Client: The target is the acyl carrier protein of Stentor coeruleus, or possibly one domain of it: MWKIALLRRTSSFYNTALMILKKFDRFDAQKYAPEKETTQFGLDSLDTVEFVIAMEDCLKIELTDEEALSINSINQALEMFKKYKTID

The starting nanobody is: QVQLVESGGGLVQAGGSLRLSCTASGRTSDIYAMAWFRQAPGKEREFLATVRWSSGSTYYMDSVKGRFTISRDKGKNTVYLQMDSLKPEDTAVYYCTAFDYNSNRFAYWGQGTQVTVSS

Computed backbone of the complex, before any changes:
């Protein structure tokens, strides 16, 4: 259950993130990787803040200032958001 | 559609205070958050602070934390930016914006209000 639930939720997270990323004009899908910093695939720092807010809206999770501003990659976003939705 | 109207800008001496207001009208039920940005001449637009509309929780850029306070009044569909201890480098056009549930973006922007801080 744990491994299956985590994999399903992780896949859903990345799908949601990619859906949002595609809305940014500067997003470069050819350079994209979830471990890369957002600036490496075309987002500037303001785009990154907007991305985090969009993820909060989609996931119904509100991050703290420190958490939201520390996110610079999709993998970092996953680590911050999963603190609020524990996997049983 | 959502319309945003800012007010409260003007000329103020260094060390002074101003309170900006931004009133939303139209389909405001679609708003997740409201935020303030500013843009000084020759510079890129800078994010300052956001308030999540339902919860009232906020977050701030470090550059303004402690000096600026964002708040909202849901009954008036209004967001505020209280700016204290103003410095000449705070001189800019200040923009109110609203994050829309449907587009997942800051889709609505006010016209901007000028804040000028003299030394």
């Amino acid at each position: 259950m744990w491994k299956i639930a985590l994999l399903r939720r992780t896949s859903s997270f990345y799908n949601t993130a990619l859906m949002i990323l595609k809305k940014f004009d500067r997003f470069d899908a050819q350079k994209y990787a979830p471990e890369k910093e957002t600036t490496q695939f075309g987002l500037d720092s303001l785009d990154t803040v907007e991305f985090v807010i969009a993820m909060e809206d989609c996931l119904k999770i509100e991050l703290t200032d420190e958490e939201a501003l520390s996110i610079n990659s999709i993998n970092q976003a996953l680590e911050m958001f999963k603190k609020y939705k524990t996997i049983d | 559609q959502v319309q945003l109207v800012e007010s409260g800008g003007g000329l103020v001496q260094a060390g002074g205070s101003l309170r900006l207001s931004c009133t939303a009208s139209g389909r405001t039920s679609d708003i997740y958050a409201m935020a303030w940005f500013r843009q000084a001449p020759g510079k890129e637009r800078e994010f300052l602070a956001t308030v999540r509309w339902s919860s009232g929780s906020t977050y701030y850029m470090d550059s303004v934390k402690g000096r600026f306070t964002i708040s909202r009044d849901k009954g008036k569909n209004t967001v505020y930016l209280q700016m204290d201890s103003l410095k000449p480098e705070d001189t800019a056009v200040y923009y109110c914006t609203a994050f829309d549930y449907n587009s997942n973006r800051f889709a609505y922007w006010g016209q901007g209000t000028q804040v000028t801080v003299s030394s």

Where do they meet?

Consultant: On a largely acidic surface of the target, including helical E50, I53, E56, D57 and D65 and loop residue E62. Numbering is sequential along each chain. All structures and outcomes here are computed, so they forecast binding without measuring it.

Client: The first step is Y101L in the binder's CDR3, where tyrosine rests against target D57. What happens?

Consultant: It ranks level with the start, which remains the working design. Leucine also meets D57, suggesting the ring is dispensable. Binder N104 loses its hydrogen bonds, while nonpolar contacts appear elsewhere.

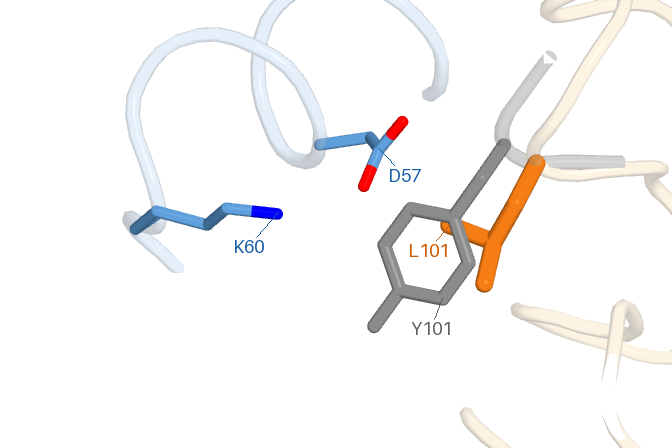
Y101L beside target D57 and K60, with the old side chain gray, the new one orange and target residues blue. Only one of the repeated predictions is pictured each time, with dashes for its possible hydrogen bonds; the text counts only contacts that most of the models share.

Client: What about Y101W, a larger ring by the same aspartate?

Consultant: No change in binding is predicted, so tyrosine stays. Tryptophan only grazes target D57, and its bulk seems to add nothing.

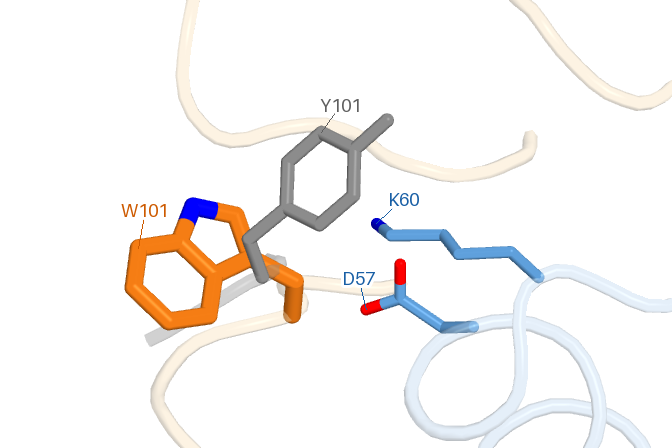
Y101W with target D57 and K60.

Client: And Y101R at that contact?

Consultant: It ranks higher and becomes the working design. Arginine lies against target D57 and forms a salt bridge with it. Complementary charge probably helps, despite the target's positive K60 nearby.

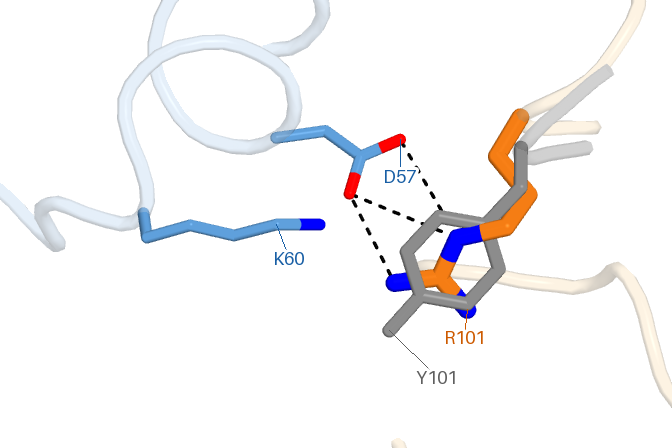
Y101R near target D57 and K60.

Client: In CDR2, binder R52 makes a salt bridge to target E56, leans on E62 and hydrogen-bonds to the L63 backbone. How does R52E fare?

Consultant: It scores far below the working design, so arginine stays. No reliable binding arrangement emerges, plausibly because a negative side chain is repelled by the two glutamates.

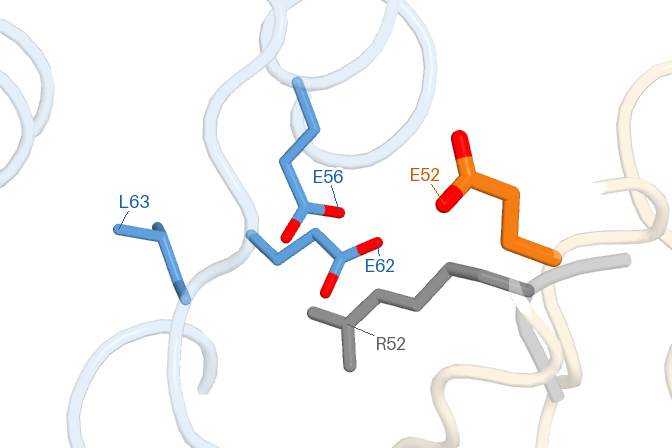
R52E with target E56, E62 and L63.

Client: Binder N104 hydrogen-bonds to target K23 and touches A54. What does N104G do?

Consultant: The ranking holds steady, and the replacement is not adopted. Glycine merely brushes A54, so the asparagine's contacts appear to matter little.

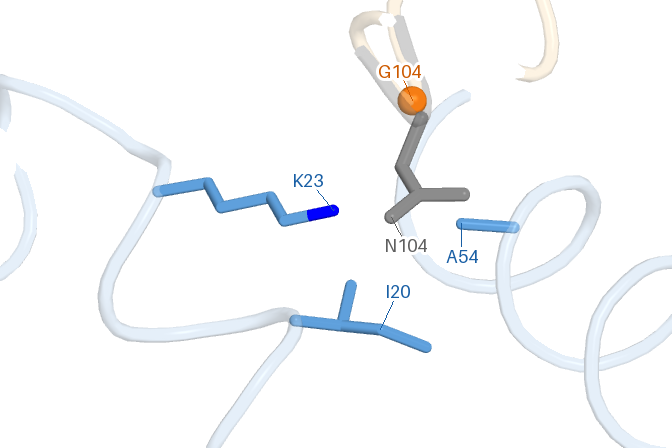
N104G among target I20, K23 and A54.

Client: What if R52H replaces the arginine contacting target E56, E62 and L63?

Consultant: It scores about the same, leaving R52 in place. Histidine hydrogen-bonds to E56 and touches E62. Binder Y32 loses its bond to E56, but binder Y59 gains one, which may compensate.

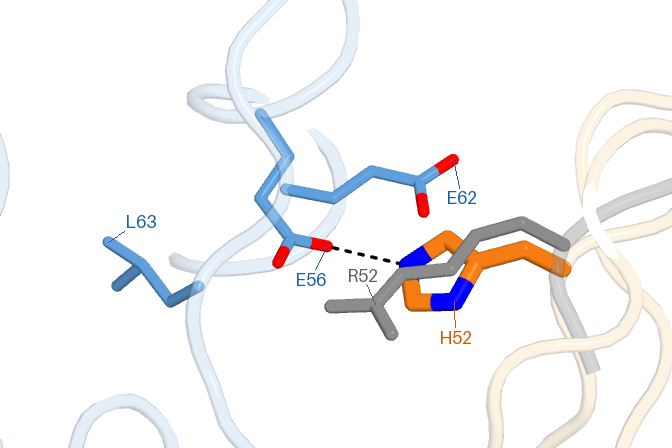
R52H beside target E56, E62 and L63.

Client: And R52M, for that same arginine?

Consultant: That is predicted to impair binding greatly and is dropped. Methionine touches target I53 and E62 but makes none of arginine's polar bonds, and binder Y32 loses its bond to E56. Those losses may contribute, though the cause is uncertain.

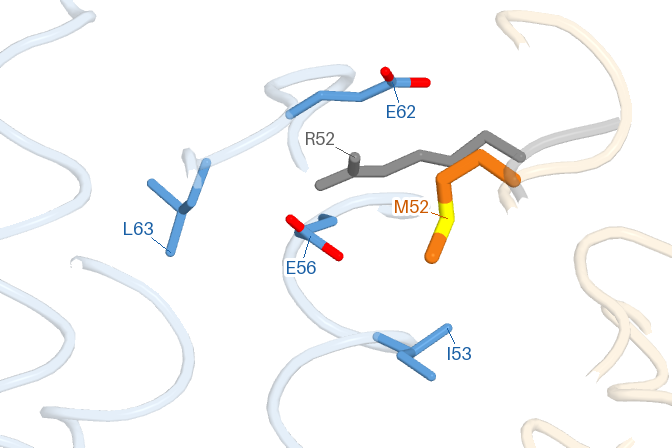
R52M with target I53, E56, E62 and L63.

Client: Binder R101 pairs with target D57. How does R101K compare?

Consultant: It ranks alongside the working design, which keeps arginine. Lysine hardly reaches D57, so positive charge in this area may count for more than a particular salt bridge.

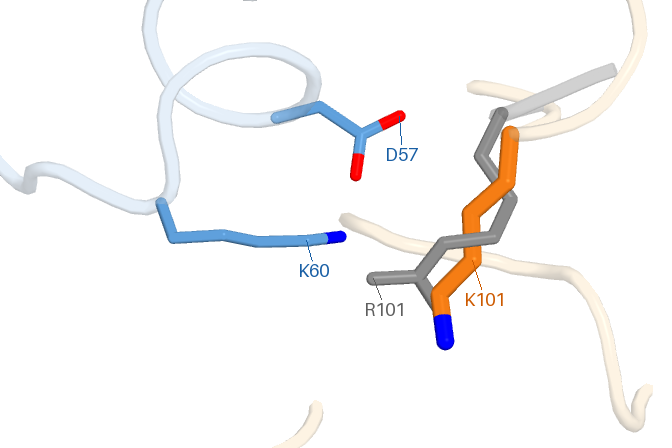
R101K near target D57 and K60.

Client: Y59L changes a CDR2 tyrosine lying against target D65 and A68. What is the result?

Consultant: It scores above the working design and is carried forward with R101. Leucine keeps the D65 contact and gives up A68. A smaller side chain may sit more easily against this helix, but the contacts offer no clear explanation.

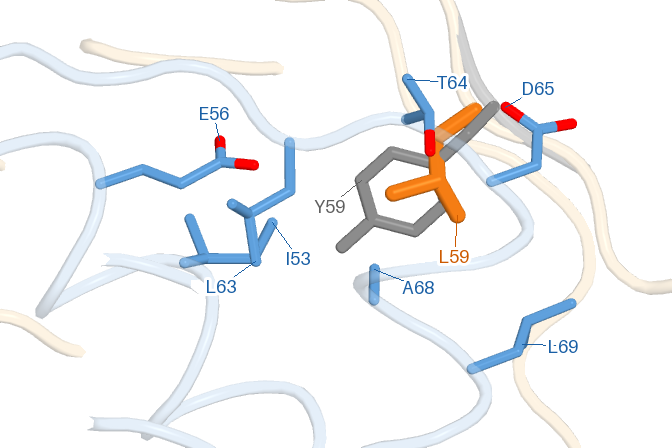
Y59L with nearby target residues, including D65, A68 and L69.

Client: Binder S103 in CDR3 just skims target K23. What about S103Y?

Consultant: Predicted binding is essentially unchanged, and serine stays. Tyrosine makes similarly faint contact, as expected at the edge of an interface, while binder F106 loses touch with target I53.

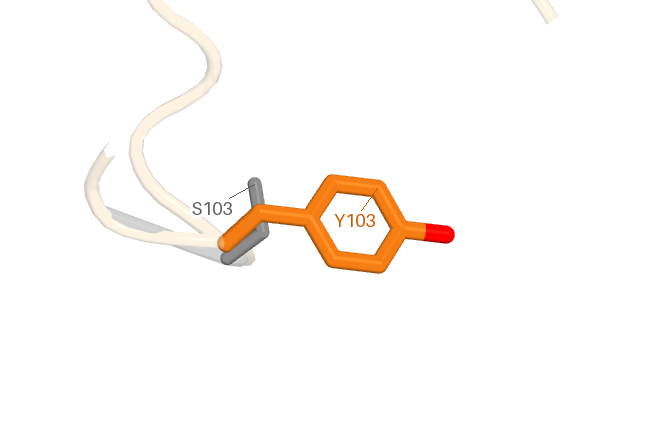
S103Y, with no target residue close enough to draw.

Client: And S55Y, where the CDR2 serine hydrogen-bonds to target E62?

Consultant: This ranks lower and is set aside. The ring lies against E62 without that bond. A short hydroxyl side chain probably suits the carboxylate better.

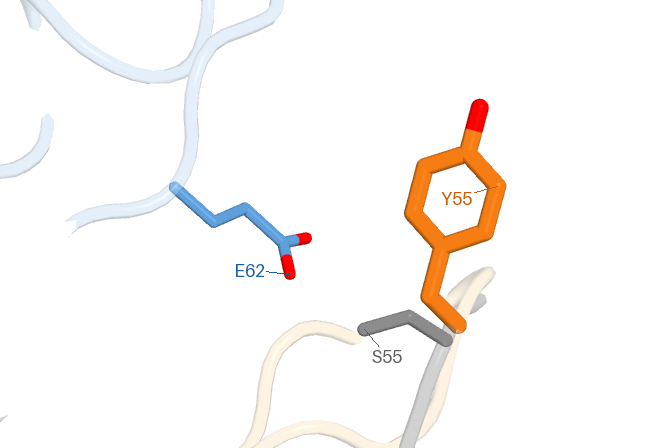
S55Y beside target E62.

Client: How does R52V fare in place of the arginine that reaches target E56, E62 and L63?

Consultant: It scores on a par with the working design, which retains R52. Valine scarcely meets E62, and binder Y32 loses contact with E56. The salt bridge therefore seems dispensable, and lost polar bonds alone cannot explain methionine's result.

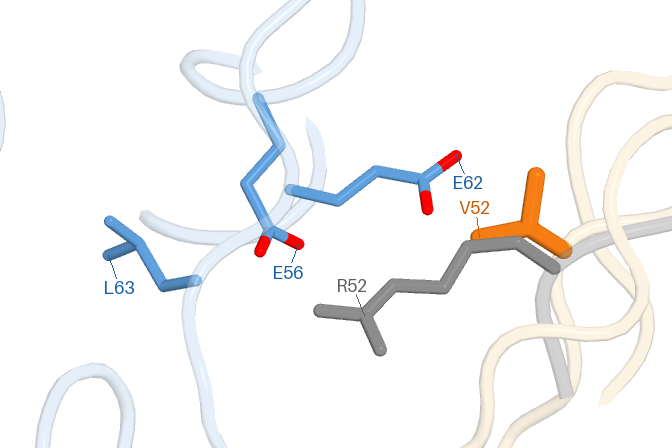
R52V with target E56, E62 and L63.

Client: In CDR1, binder Y32 lies across target I53, E56 and D57 and hydrogen-bonds to E56. What does Y32H do?

Consultant: It is predicted to impair binding, so tyrosine stays. Histidine touches and hydrogen-bonds to D57 but misses I53 and E56. That bond apparently cannot make up for the narrower coverage.

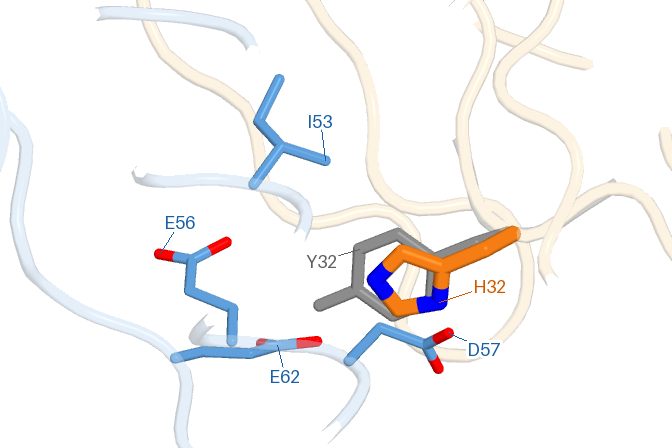
Y32H among target I53, E56, D57 and E62.

Client: What about Y32M, for the tyrosine spanning those residues?

Consultant: It ranks far lower and is not kept. Methionine meets only target D57, and binder R101 no longer nestles against that aspartate. A flexible chain may support this patch less well than a ring.

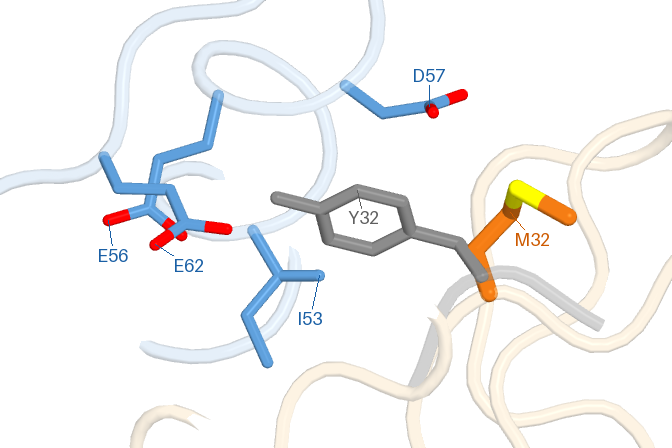
Y32M with target I53, E56, D57 and E62.

Client: And Y32W over the same patch?

Consultant: Tryptophan scores below tyrosine, which remains. It too touches only target D57. An aromatic ring alone seems insufficient, since all these substitutes give up I53 and E56.

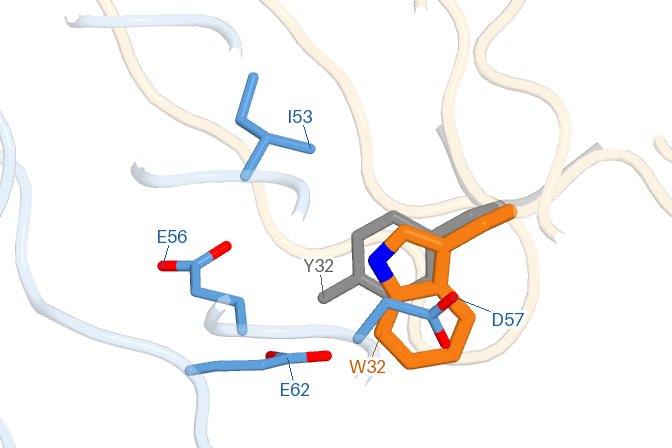
Y32W near target I53, E56, D57 and E62.

Client: What happens when R52N replaces the arginine bridging to target E56?

Consultant: A large impairment of binding is predicted, and R52 stays. Asparagine hydrogen-bonds to target E62, while binder Y32 loses E56. Valine shares that loss without the penalty, so the contacts leave the difference unexplained.

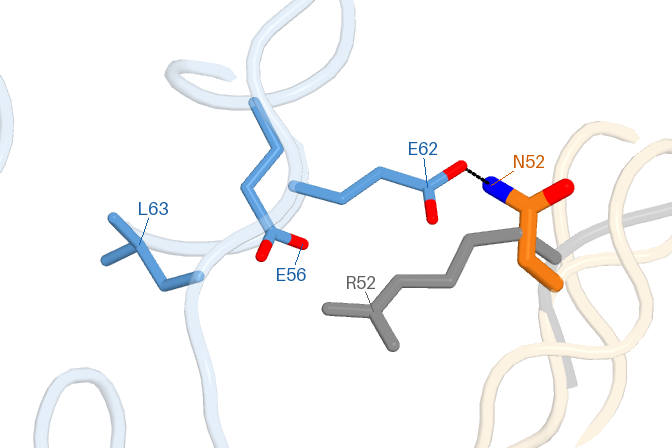
R52N beside target E56, E62 and L63.

Client: How about S103L, at the serine that skims target K23?

Consultant: It ranks neither higher nor lower and is not adopted. Leucine finds no lasting contact. Binder N104 loses its bond to K23 and binder R105 its salt bridge to target E50, suggesting neither is essential.

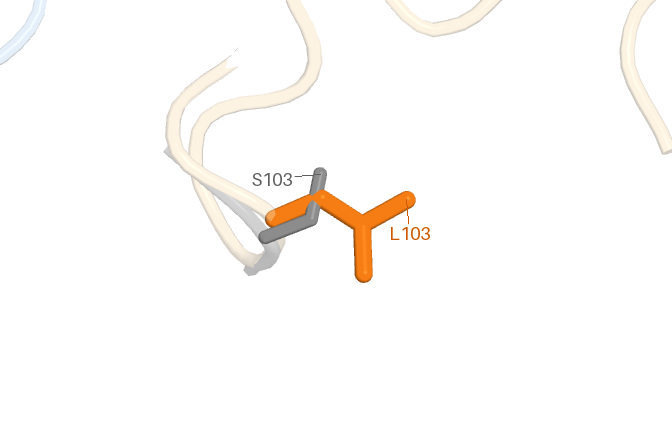
S103L, with no target residue within drawing range.

Client: Binder F99 in CDR3 covers target I53 and A54. What follows from F99L?

Consultant: It scores below the working design, so phenylalanine stays. Leucine keeps I53 but not A54. Binder Y32 also loses E56, and R101 sits less closely against D57. The ring may fill this hydrophobic patch better and support its neighbors.

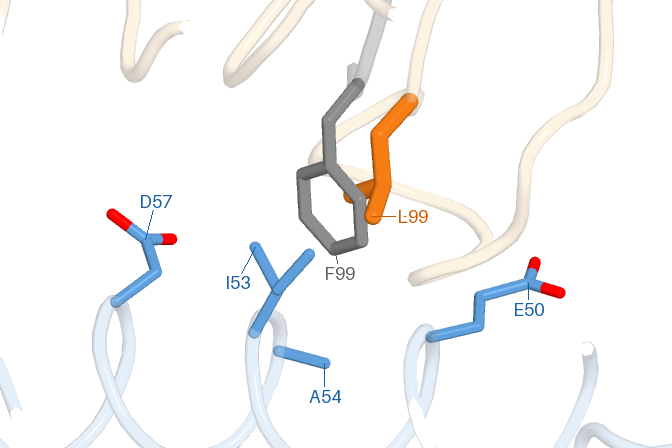
F99L with target E50, I53, A54 and D57.

Client: Binder F106, also in CDR3, rests on target E50 and I53, its backbone hydrogen-bonding to E50. What does F106T do?

Consultant: It is predicted to improve binding and is kept. Threonine hydrogen-bonds to E50, and the binder shifts. Its framework R45 gains a salt bridge to target D44, though it also nears the positive R26. Binder Y32 leaves E56 and takes over A54 from F99, so losing those contacts need not be costly. A small polar residue may suit E50 and permit a better overall fit.

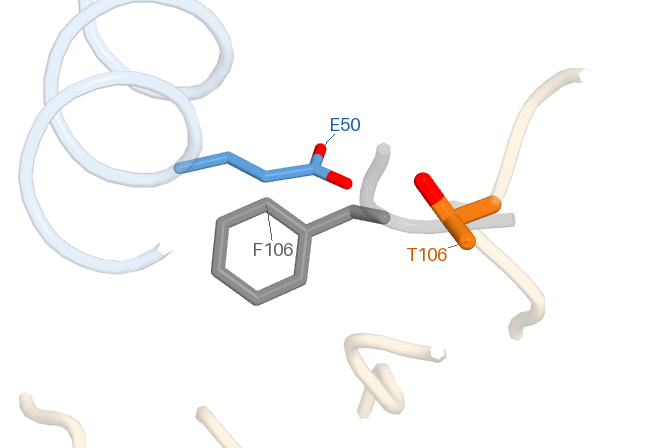
F106T beside target E50, with the old binder laid onto the new pose.

Client: Which design comes out best overall?

Consultant: The one combining Y59L, Y101R and F106T. It ranks far higher than the start, and its interface is predicted with confidence.

Its sequence is: QVQLVESGGGLVQAGGSLRLSCTASGRTSDIYAMAWFRQAPGKEREFLATVRWSSGSTLYMDSVKGRFTISRDKGKNTVYLQMDSLKPEDTAVYYCTAFDRNSNRTAYWGQGTQVTVSS

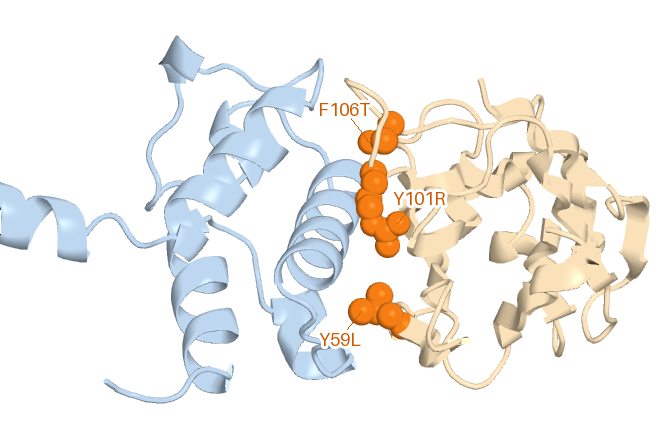
The final complex, with the target pale blue, the binder pale orange and side chains that differ from the start as orange spheres.

Client: What does this target want from a binder?

Consultant: The predictions favor hydrophobic cover at the center, with positive charges and hydrogen-bond donors around it. Binder Y32 and F99 cover target I53, while framework F37 and F47 meet target L46, although those two are never varied. Binder 101 favors arginine or lysine near target D57, 55 a serine for target E62, 106 a threonine for target E50, and 59 a leucine beside target D65. At binder 52, arginine pairs with target E56, though histidine and valine rank similarly.

The predictions argue against glutamate, methionine or asparagine at 52, histidine, methionine or tryptophan at 32, tyrosine at 55 and leucine at 99. Binder 103 and 104 tolerate the replacements tried but gain nothing from them.